The surface that the binder covered on its target, an archaeal Roc domain-containing protein, ran across several strands and onto an adjoining helix and loops. It combined a patch of aromatic and aliphatic side chains with scattered charged groups. The binder was a three-helix minibinder of 71 residues. All structures and changes in binding described here were computed, not measured.

Target sequence: MNKKNKFFKIVIAGDGGVGKTSFLNRLIHDNFDENSELTKGVDFFSKTRMINGNEYNFILWDFAGQHQFKQLLNDFFDGSIAAYILFDLTRFNTLENIESWIKQLNDCGKMFTFILGTKSDIIDLSDCKMFDDHISDIRMKNNNIIDYLKISSKTGYNVKKAFDILLKKIS

Starting binder sequence: MSEEEKAREEFYRVARRVVRRIVEEYEKSSDEEAKKKLKEYFKRLMRIFDSGLPIEEMLELAKEIEKELQQ

Predicted structure:
């Protein structure tokens, strides 16, 4: 007899191939290659957390590729409390689309927004100045961007941190 | 696994099937009226997630959407 089935929707956005599903597998299952199925289209992951005695049920929406679902994305984003926008540190062009994602998400209403640079295990982080400067400019224009983190789903670097920052904001 | 957890997992399975079906049909369609109807189904599902209803009731409502989509 359950009376509180509240779900908190979180959007995972970014170009195809930036590692959205890998991020979710690391975050949800705390490993690489957990039982996540590669599917075309849309899927979601669930995570439950206890915060100050309250149960929070998170639904994290994974949108495979951007091109086939752009017209649907606003309907998926509506009512979301947060978005993680991923780009690939090894492919600068995936960063160039971040502003488009931000605009699309902002059209759906305010939400806590995080920018994640993926595949940090492959690149020398001291060589990221161009990315860092570009994102700094974006954050100056968008006060709902809470943080920018470089992550590796392969090693786990900063994956839990990215979620822990959100948990502190909503508690 | 508790009975509530089992019901919740079944709800997730049904909801996931509904979303996949909506997206697949949306991709195939060039008919704007059909696309509008698919968006309405998606909004209906999102309202179920936000409903706060008992999980068994949420599951029943999601199955109704699935049945309507199979027509």

In the starting design, which served as the first lead, helix 1 stretched from target F7 and F44 to target F69 and L72. Helix 2 lay against target I59, W61, D75 and F76, and helix 3 touched target F7.

Round 1 combined E27R, F42Y, F49S and P54R, and was predicted to be strongly affinity-reducing. Binder F49, in helix 2, had rested against target F7, F44, I59 and W61, binder F42 against target D75 and F76, and binder E27 had hydrogen-bonded to target Q68. Serine would leave much of that hydrophobic patch uncovered, but the variant could not be placed reliably, and no single replacement could be blamed.

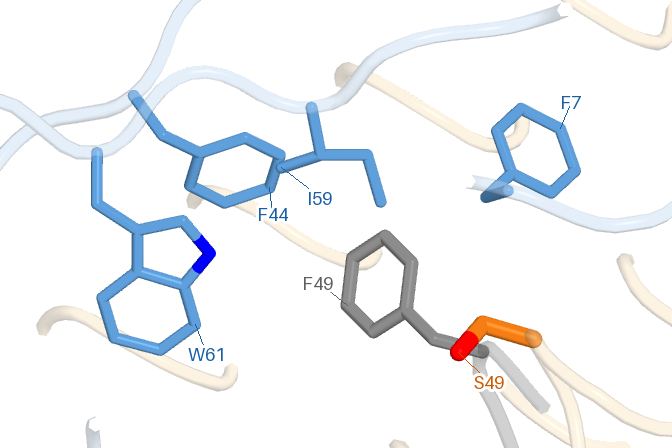
Binder F49S is shown with the old side chain in gray, the new one in orange, and target F7, F44, I59 and W61 in blue. Each close-up shows one of several predicted models, with close polar atoms joined by dashes; the description keeps to bonds found in a majority of the models.

Round 2 introduced V19A, K39R and I55R, and in terms of predicted binding the variant was improved. In helix 1, alanine kept valine's contact with target W61 but gave up target V42 and F76. In helix 2, binder R39 formed a salt bridge with target D75, where lysine had only packed. In helix 3, binder R55 turned a glancing contact into a hydrogen bond to the backbone of target N5 and packing against target N5 and F7. The arginines' reach plausibly helped, and all three replacements entered the current lead.

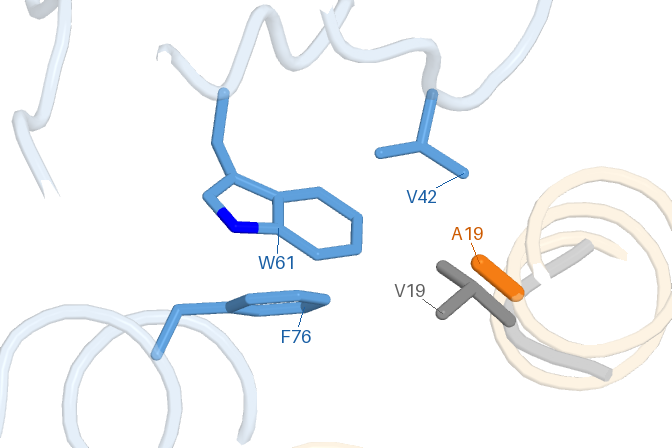
Binder V19A is shown beside target V42, W61 and F76.

In round 3, the variant with Y12W, A19L, F49H and D50P looked in the model like a far worse binder than the current lead. No dependable complex emerged. Binder F49 had supplied both hydrophobic packing and a backbone hydrogen bond to target F7. A more polar histidine followed by a helix-breaking proline could have disturbed both, although the two enlarged helix 1 side chains might also have crowded the interface.

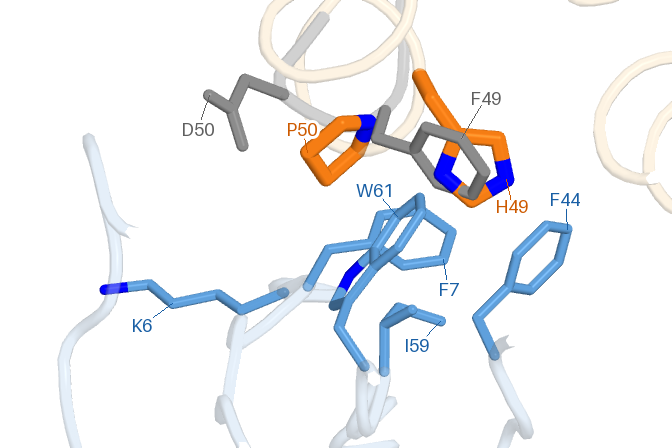
Binder F49H and D50P are shown with target K6, F7, F44, I59 and W61.

In round 4, the predicted affinity conferred by F11I, R16N, F49G and P54V trailed far behind that of the current lead. The binding mode was again uncertain. Binder R16 had formed a salt bridge with target D43 and a hydrogen bond to the backbone of target F44, whereas asparagine is shorter and uncharged. Glycine removed the side chain at binder position 49 altogether. Either loss could have mattered.

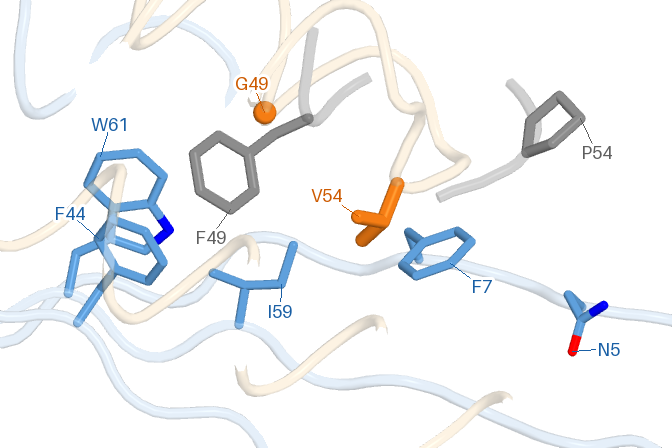
Binder F49G and P54V are shown near target N5, F7, F44, I59 and W61.

Round 5 set Y12F, Y26Q, E27D and R39Y against the current lead, and computed binding was judged far worse. Tyrosine could not reproduce the salt bridge from binder R39 to target D75, and glutamine removed a ring that had leaned on target F69 and L72. Without a trustworthy structure, these remained only possible causes.

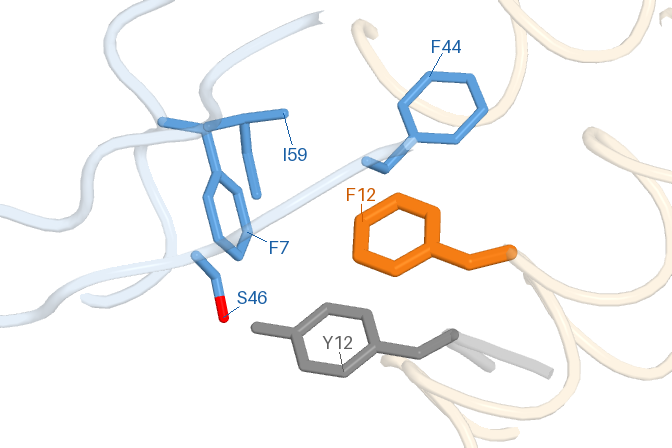
Binder Y12F is shown with target F7, F44, S46 and I59.

Round 6 paired R20K with M46V: predicted binding deteriorated relative to the current lead. Binder K20, in helix 1, kept the hydrogen bond to the backbone of target V42 but lost the salt bridge with target D43. In helix 2, the shorter valine touched target K9 and F76 but no longer reached target W61. Binder R39 also lost its salt bridge, so both packing and charge pairing may have suffered.

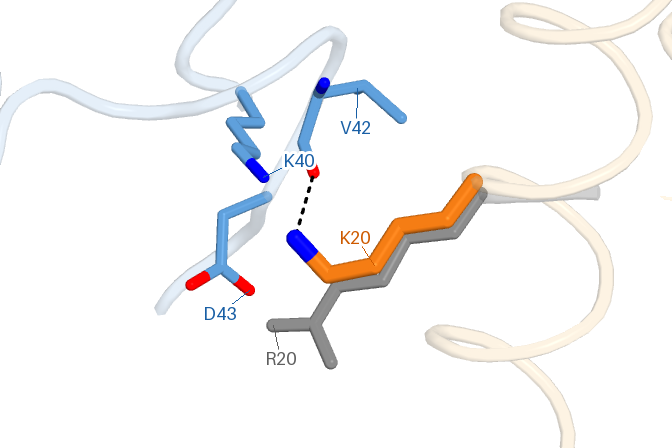
Binder R20K is shown beside target K40, V42 and D43.

Round 7 tested Y12L alone, and the prediction marked it as affinity-enhancing. This helix 1 leucine retained tyrosine's packing against target F7 and F44 while dropping target S46. Nearby, binder R8 gained hydrogen bonds to target T48 and N57, and binder F11 settled onto target F7. A smaller hydrophobic side chain apparently let its neighbors fit better, and the variant became the current lead.

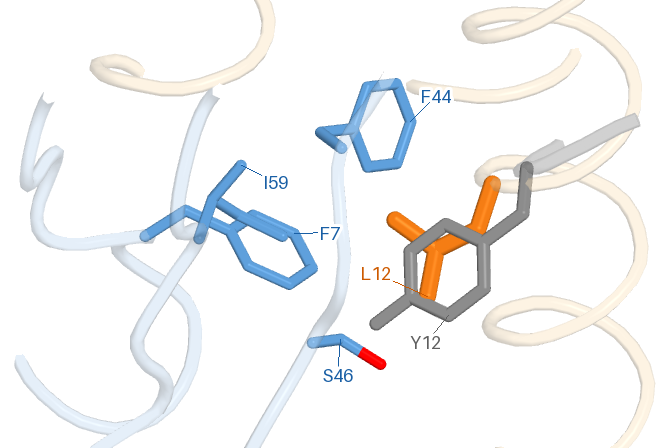
Binder Y12L is shown with target F7, F44, S46 and I59.

Round 8 brought E4K, R8Q, A15Q and E27K into helix 1, and modelled binding was severely impaired. Binder K4 gained a salt bridge with target E55, but binder Q8 lacked arginine's hydrogen bonds to target T48 and N57. Binder Q15 and K27 kept their packing partners, while binder A19 lost target W61, perhaps because the bulkier Q15 held the helix away. The new charge pair evidently did not compensate.

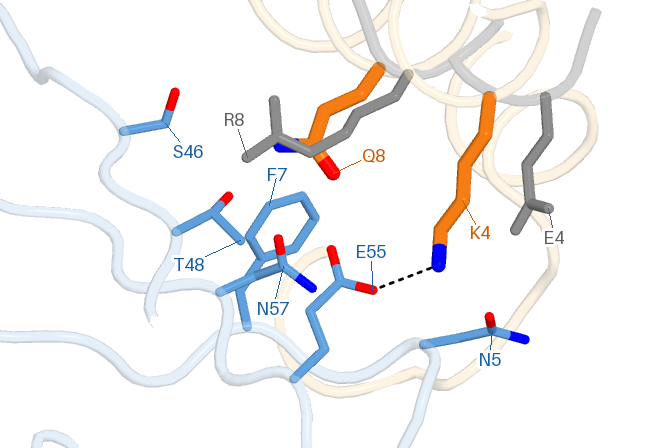
Binder R8Q and E4K are shown with target N5, F7, S46, T48, E55 and N57.

In round 9, the variant carrying K43R, F49M, D50E and P54E looked, by prediction, like a better binder than the current lead. Binder R43 added a salt bridge from helix 2 to target D75. Binder M49 preserved all of phenylalanine's contacts, suggesting that the site needed hydrophobic bulk but not necessarily a ring. Binder E50 brushed target K9, and binder E54, in the loop, only grazed target N2 and N5. All four were carried forward, their separate contributions unresolved.

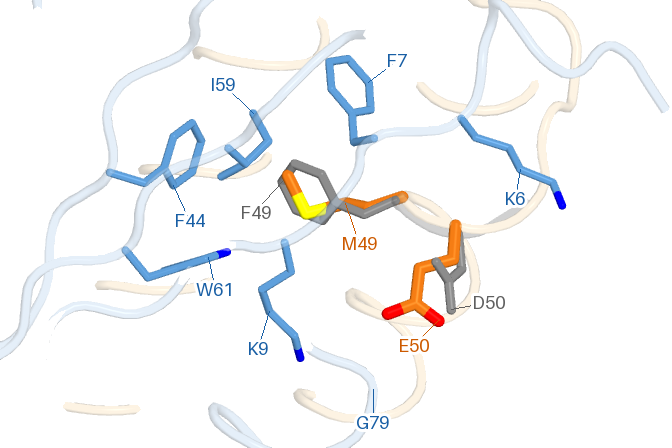
Binder F49M and D50E are shown among target K6, F7, K9, F44, I59, W61 and G79.

In round 10, the affinity expected from F11E and E50D fell far short of the current lead's. Glutamate at binder position 11 abandoned the packing against target F7, as might be expected of a charged group facing a nonpolar ring. The shorter binder D50 no longer approached target K9. The backbone hydrogen bond from binder M49 to target F7 and the salt bridge from binder R39 to target D75 also disappeared, so the disturbance spread beyond the two replacements.

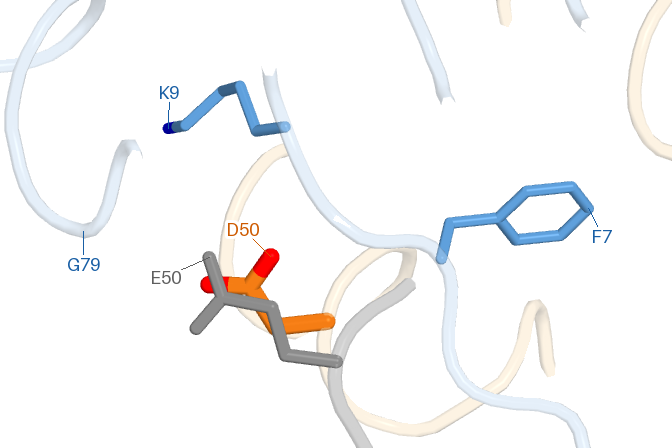
Binder E50D is shown with target F7, K9 and G79.

Round 11 compared a variant bearing R20Y and M58N with the current lead, and its predicted binding was judged much worse. Binder Y20 lost arginine's salt bridge with target D43 and hydrogen bond to the backbone of target V42. In helix 3, the small, polar N58 let go of target F7. The binder shifted and its R8 lost hold of target F7, T48 and N57, consistent with the removal of supports at two separate sites.

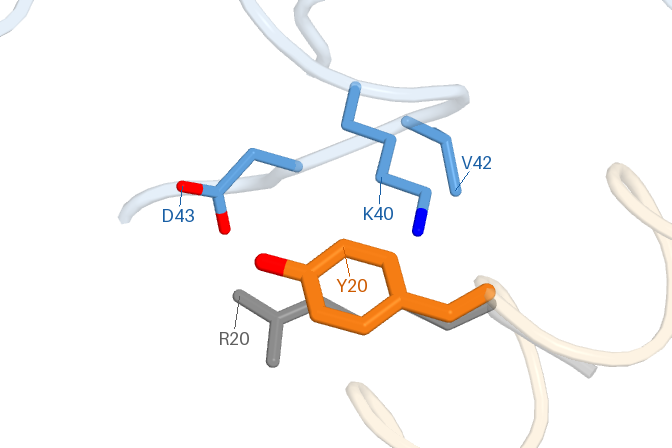
Binder R20Y is shown beside target K40, V42 and D43.

Round 12 joined A19W with Y26V: computed binding deteriorated sharply against the current lead. Where alanine had touched only target W61, tryptophan also reached target V42, F44 and F76. Yet binder L12 and A15 both lost target F44, and binder V26 lost target L72. The large ring may have made its contacts at its neighbors' expense, although the smaller residue at binder position 26 could have shared the responsibility.

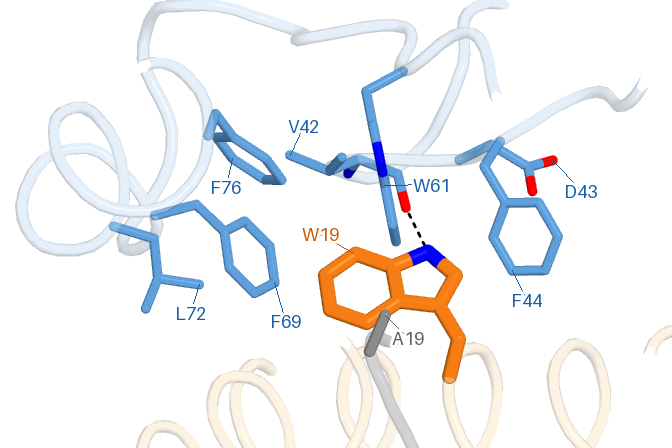
Binder A19W is shown among target V42, D43, F44, W61, F69, L72 and F76.

Round 13 tested Y26F alone, which was predicted to be affinity-neutral. The helix 1 ring stayed against target L72 and lost target F69, which binder V23 picked up. The hydroxyl group therefore seemed dispensable, but the current lead kept its tyrosine.

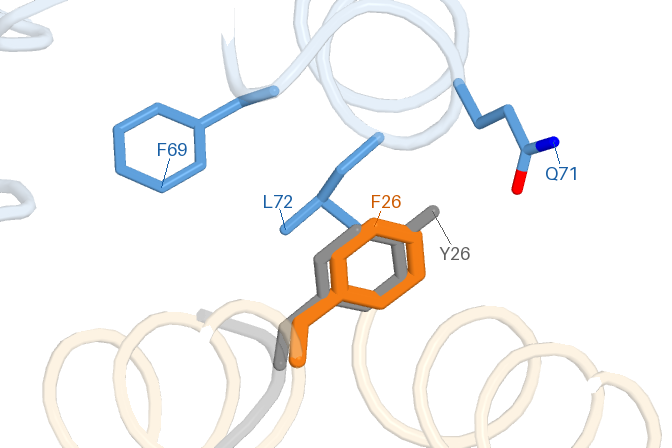
Binder Y26F is shown with target F69, Q71 and L72.

Round 14 combined V23I, R39K and F42M, and in predicted binding the variant was impaired. Binder I23 added target F69 and L72 to valine's partners, and binder K39 kept the salt bridge with target D75. Neither binder K39 nor M42 packed against that aspartate as their predecessors had. With gains and losses so mixed, the contacts did not clearly explain the result.

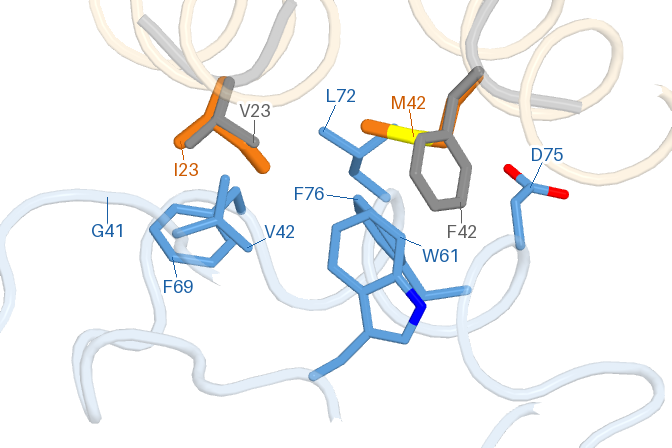
Binder V23I and F42M are shown with target G41, V42, W61, F69, L72, D75 and F76.

In round 15, the variant with Y26F and F42L looked in the model like a better binder than the current lead. Binder L42, in helix 2, kept target D75 and F76 but released target L72, while binder F26 lay against target Q71 and L72. Binder V23, E27 and M46 gained packing against target F69, Q68 and F76 respectively, though binder M49 lost target F44. Since Y26F alone had been neutral, the gain pointed to F42L, at least alongside F26, perhaps because leucine left room for closer packing. Both replacements were kept.

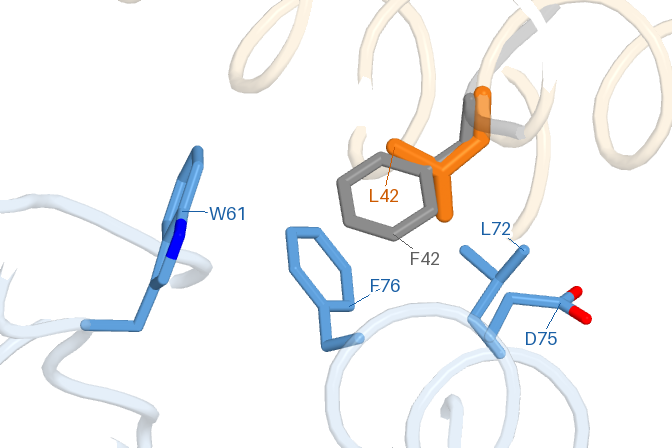
Binder F42L is shown beside target W61, L72, D75 and F76.

In round 16, the predicted affinity conferred by E4Q roughly equalled that of the current lead. Binder E4, near the start of helix 1, had only skimmed target K4 and N5, and glutamine made no lasting contact. This peripheral charge appeared to matter little, and the replacement was not retained.

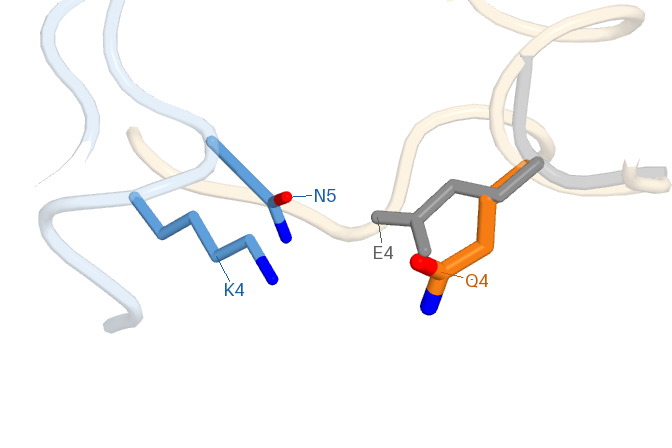
Binder E4Q is shown near target K4 and N5.

Round 17 weighed R20K alone against the current lead, and its computed binding was judged about equivalent. Lysine lost some packing but kept the hydrogen bond to the backbone of target V42 and, this time, the salt bridge with target D43. That cast suspicion on M46V in round 6, although the surrounding sequence had since changed. The current lead kept its arginine.

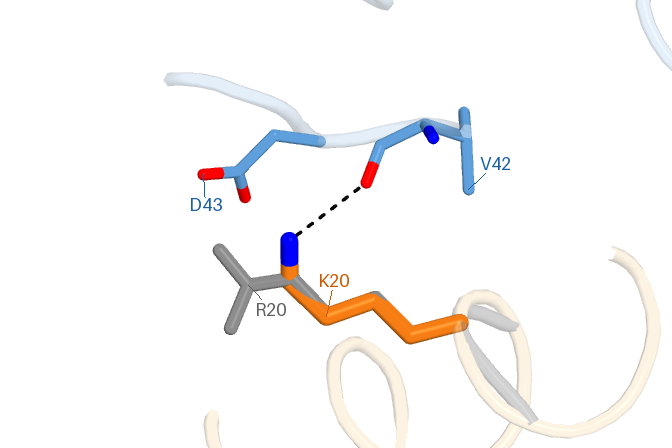
Binder R20K is shown with target V42 and D43.

The best design was thus the one from round 15, predicted to bind far better than the start. It carried Y12L, V19A, Y26F, K39R, F42L, K43R, F49M, D50E, P54E and I55R, and its interface was modelled with confidence.

Final binder sequence: MSEEEKAREEFLRVARRVARRIVEEFEKSSDEEAKKKLREYLRRLMRIMESGLEREEMLELAKEIEKELQQ

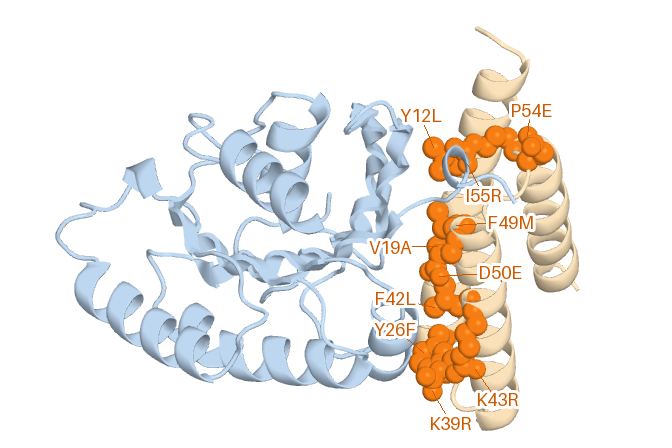
The final complex is shown with the target in pale blue, the binder in pale orange, and side chains that differ from the start as orange spheres.

Taken together, the predictions favored covering the target's aromatic patch with hydrophobic side chains of suitable size. Binder F11, L12, M49 and M58 gathered around target F7, binder L12 and A15 met target F44, and binder A19, M46 and M49 covered target W61. Binder V23, F26 and L42 covered the region of target L72 and F76. Smaller often fared better, with leucine favored at binder positions 12 and 42 and alanine sufficient at 15 and 19.

Around this core, the predictions favored long, charged side chains. Binder R16 and either arginine or lysine at position 20 paired with target D43, binder R39 and R43 with target D75, and binder E50, in the final model, with target K9. Binder R8 hydrogen-bonded to target T48 and N57, and binder R55 to the backbone of target N5. Disfavored variants included those with small or polar residues at binder position 49, polar ones at 11 or 58, bulky ones at 15 or 19, or uncharged ones at 8, 16, 20 or 39, although each of these was tested only alongside other replacements.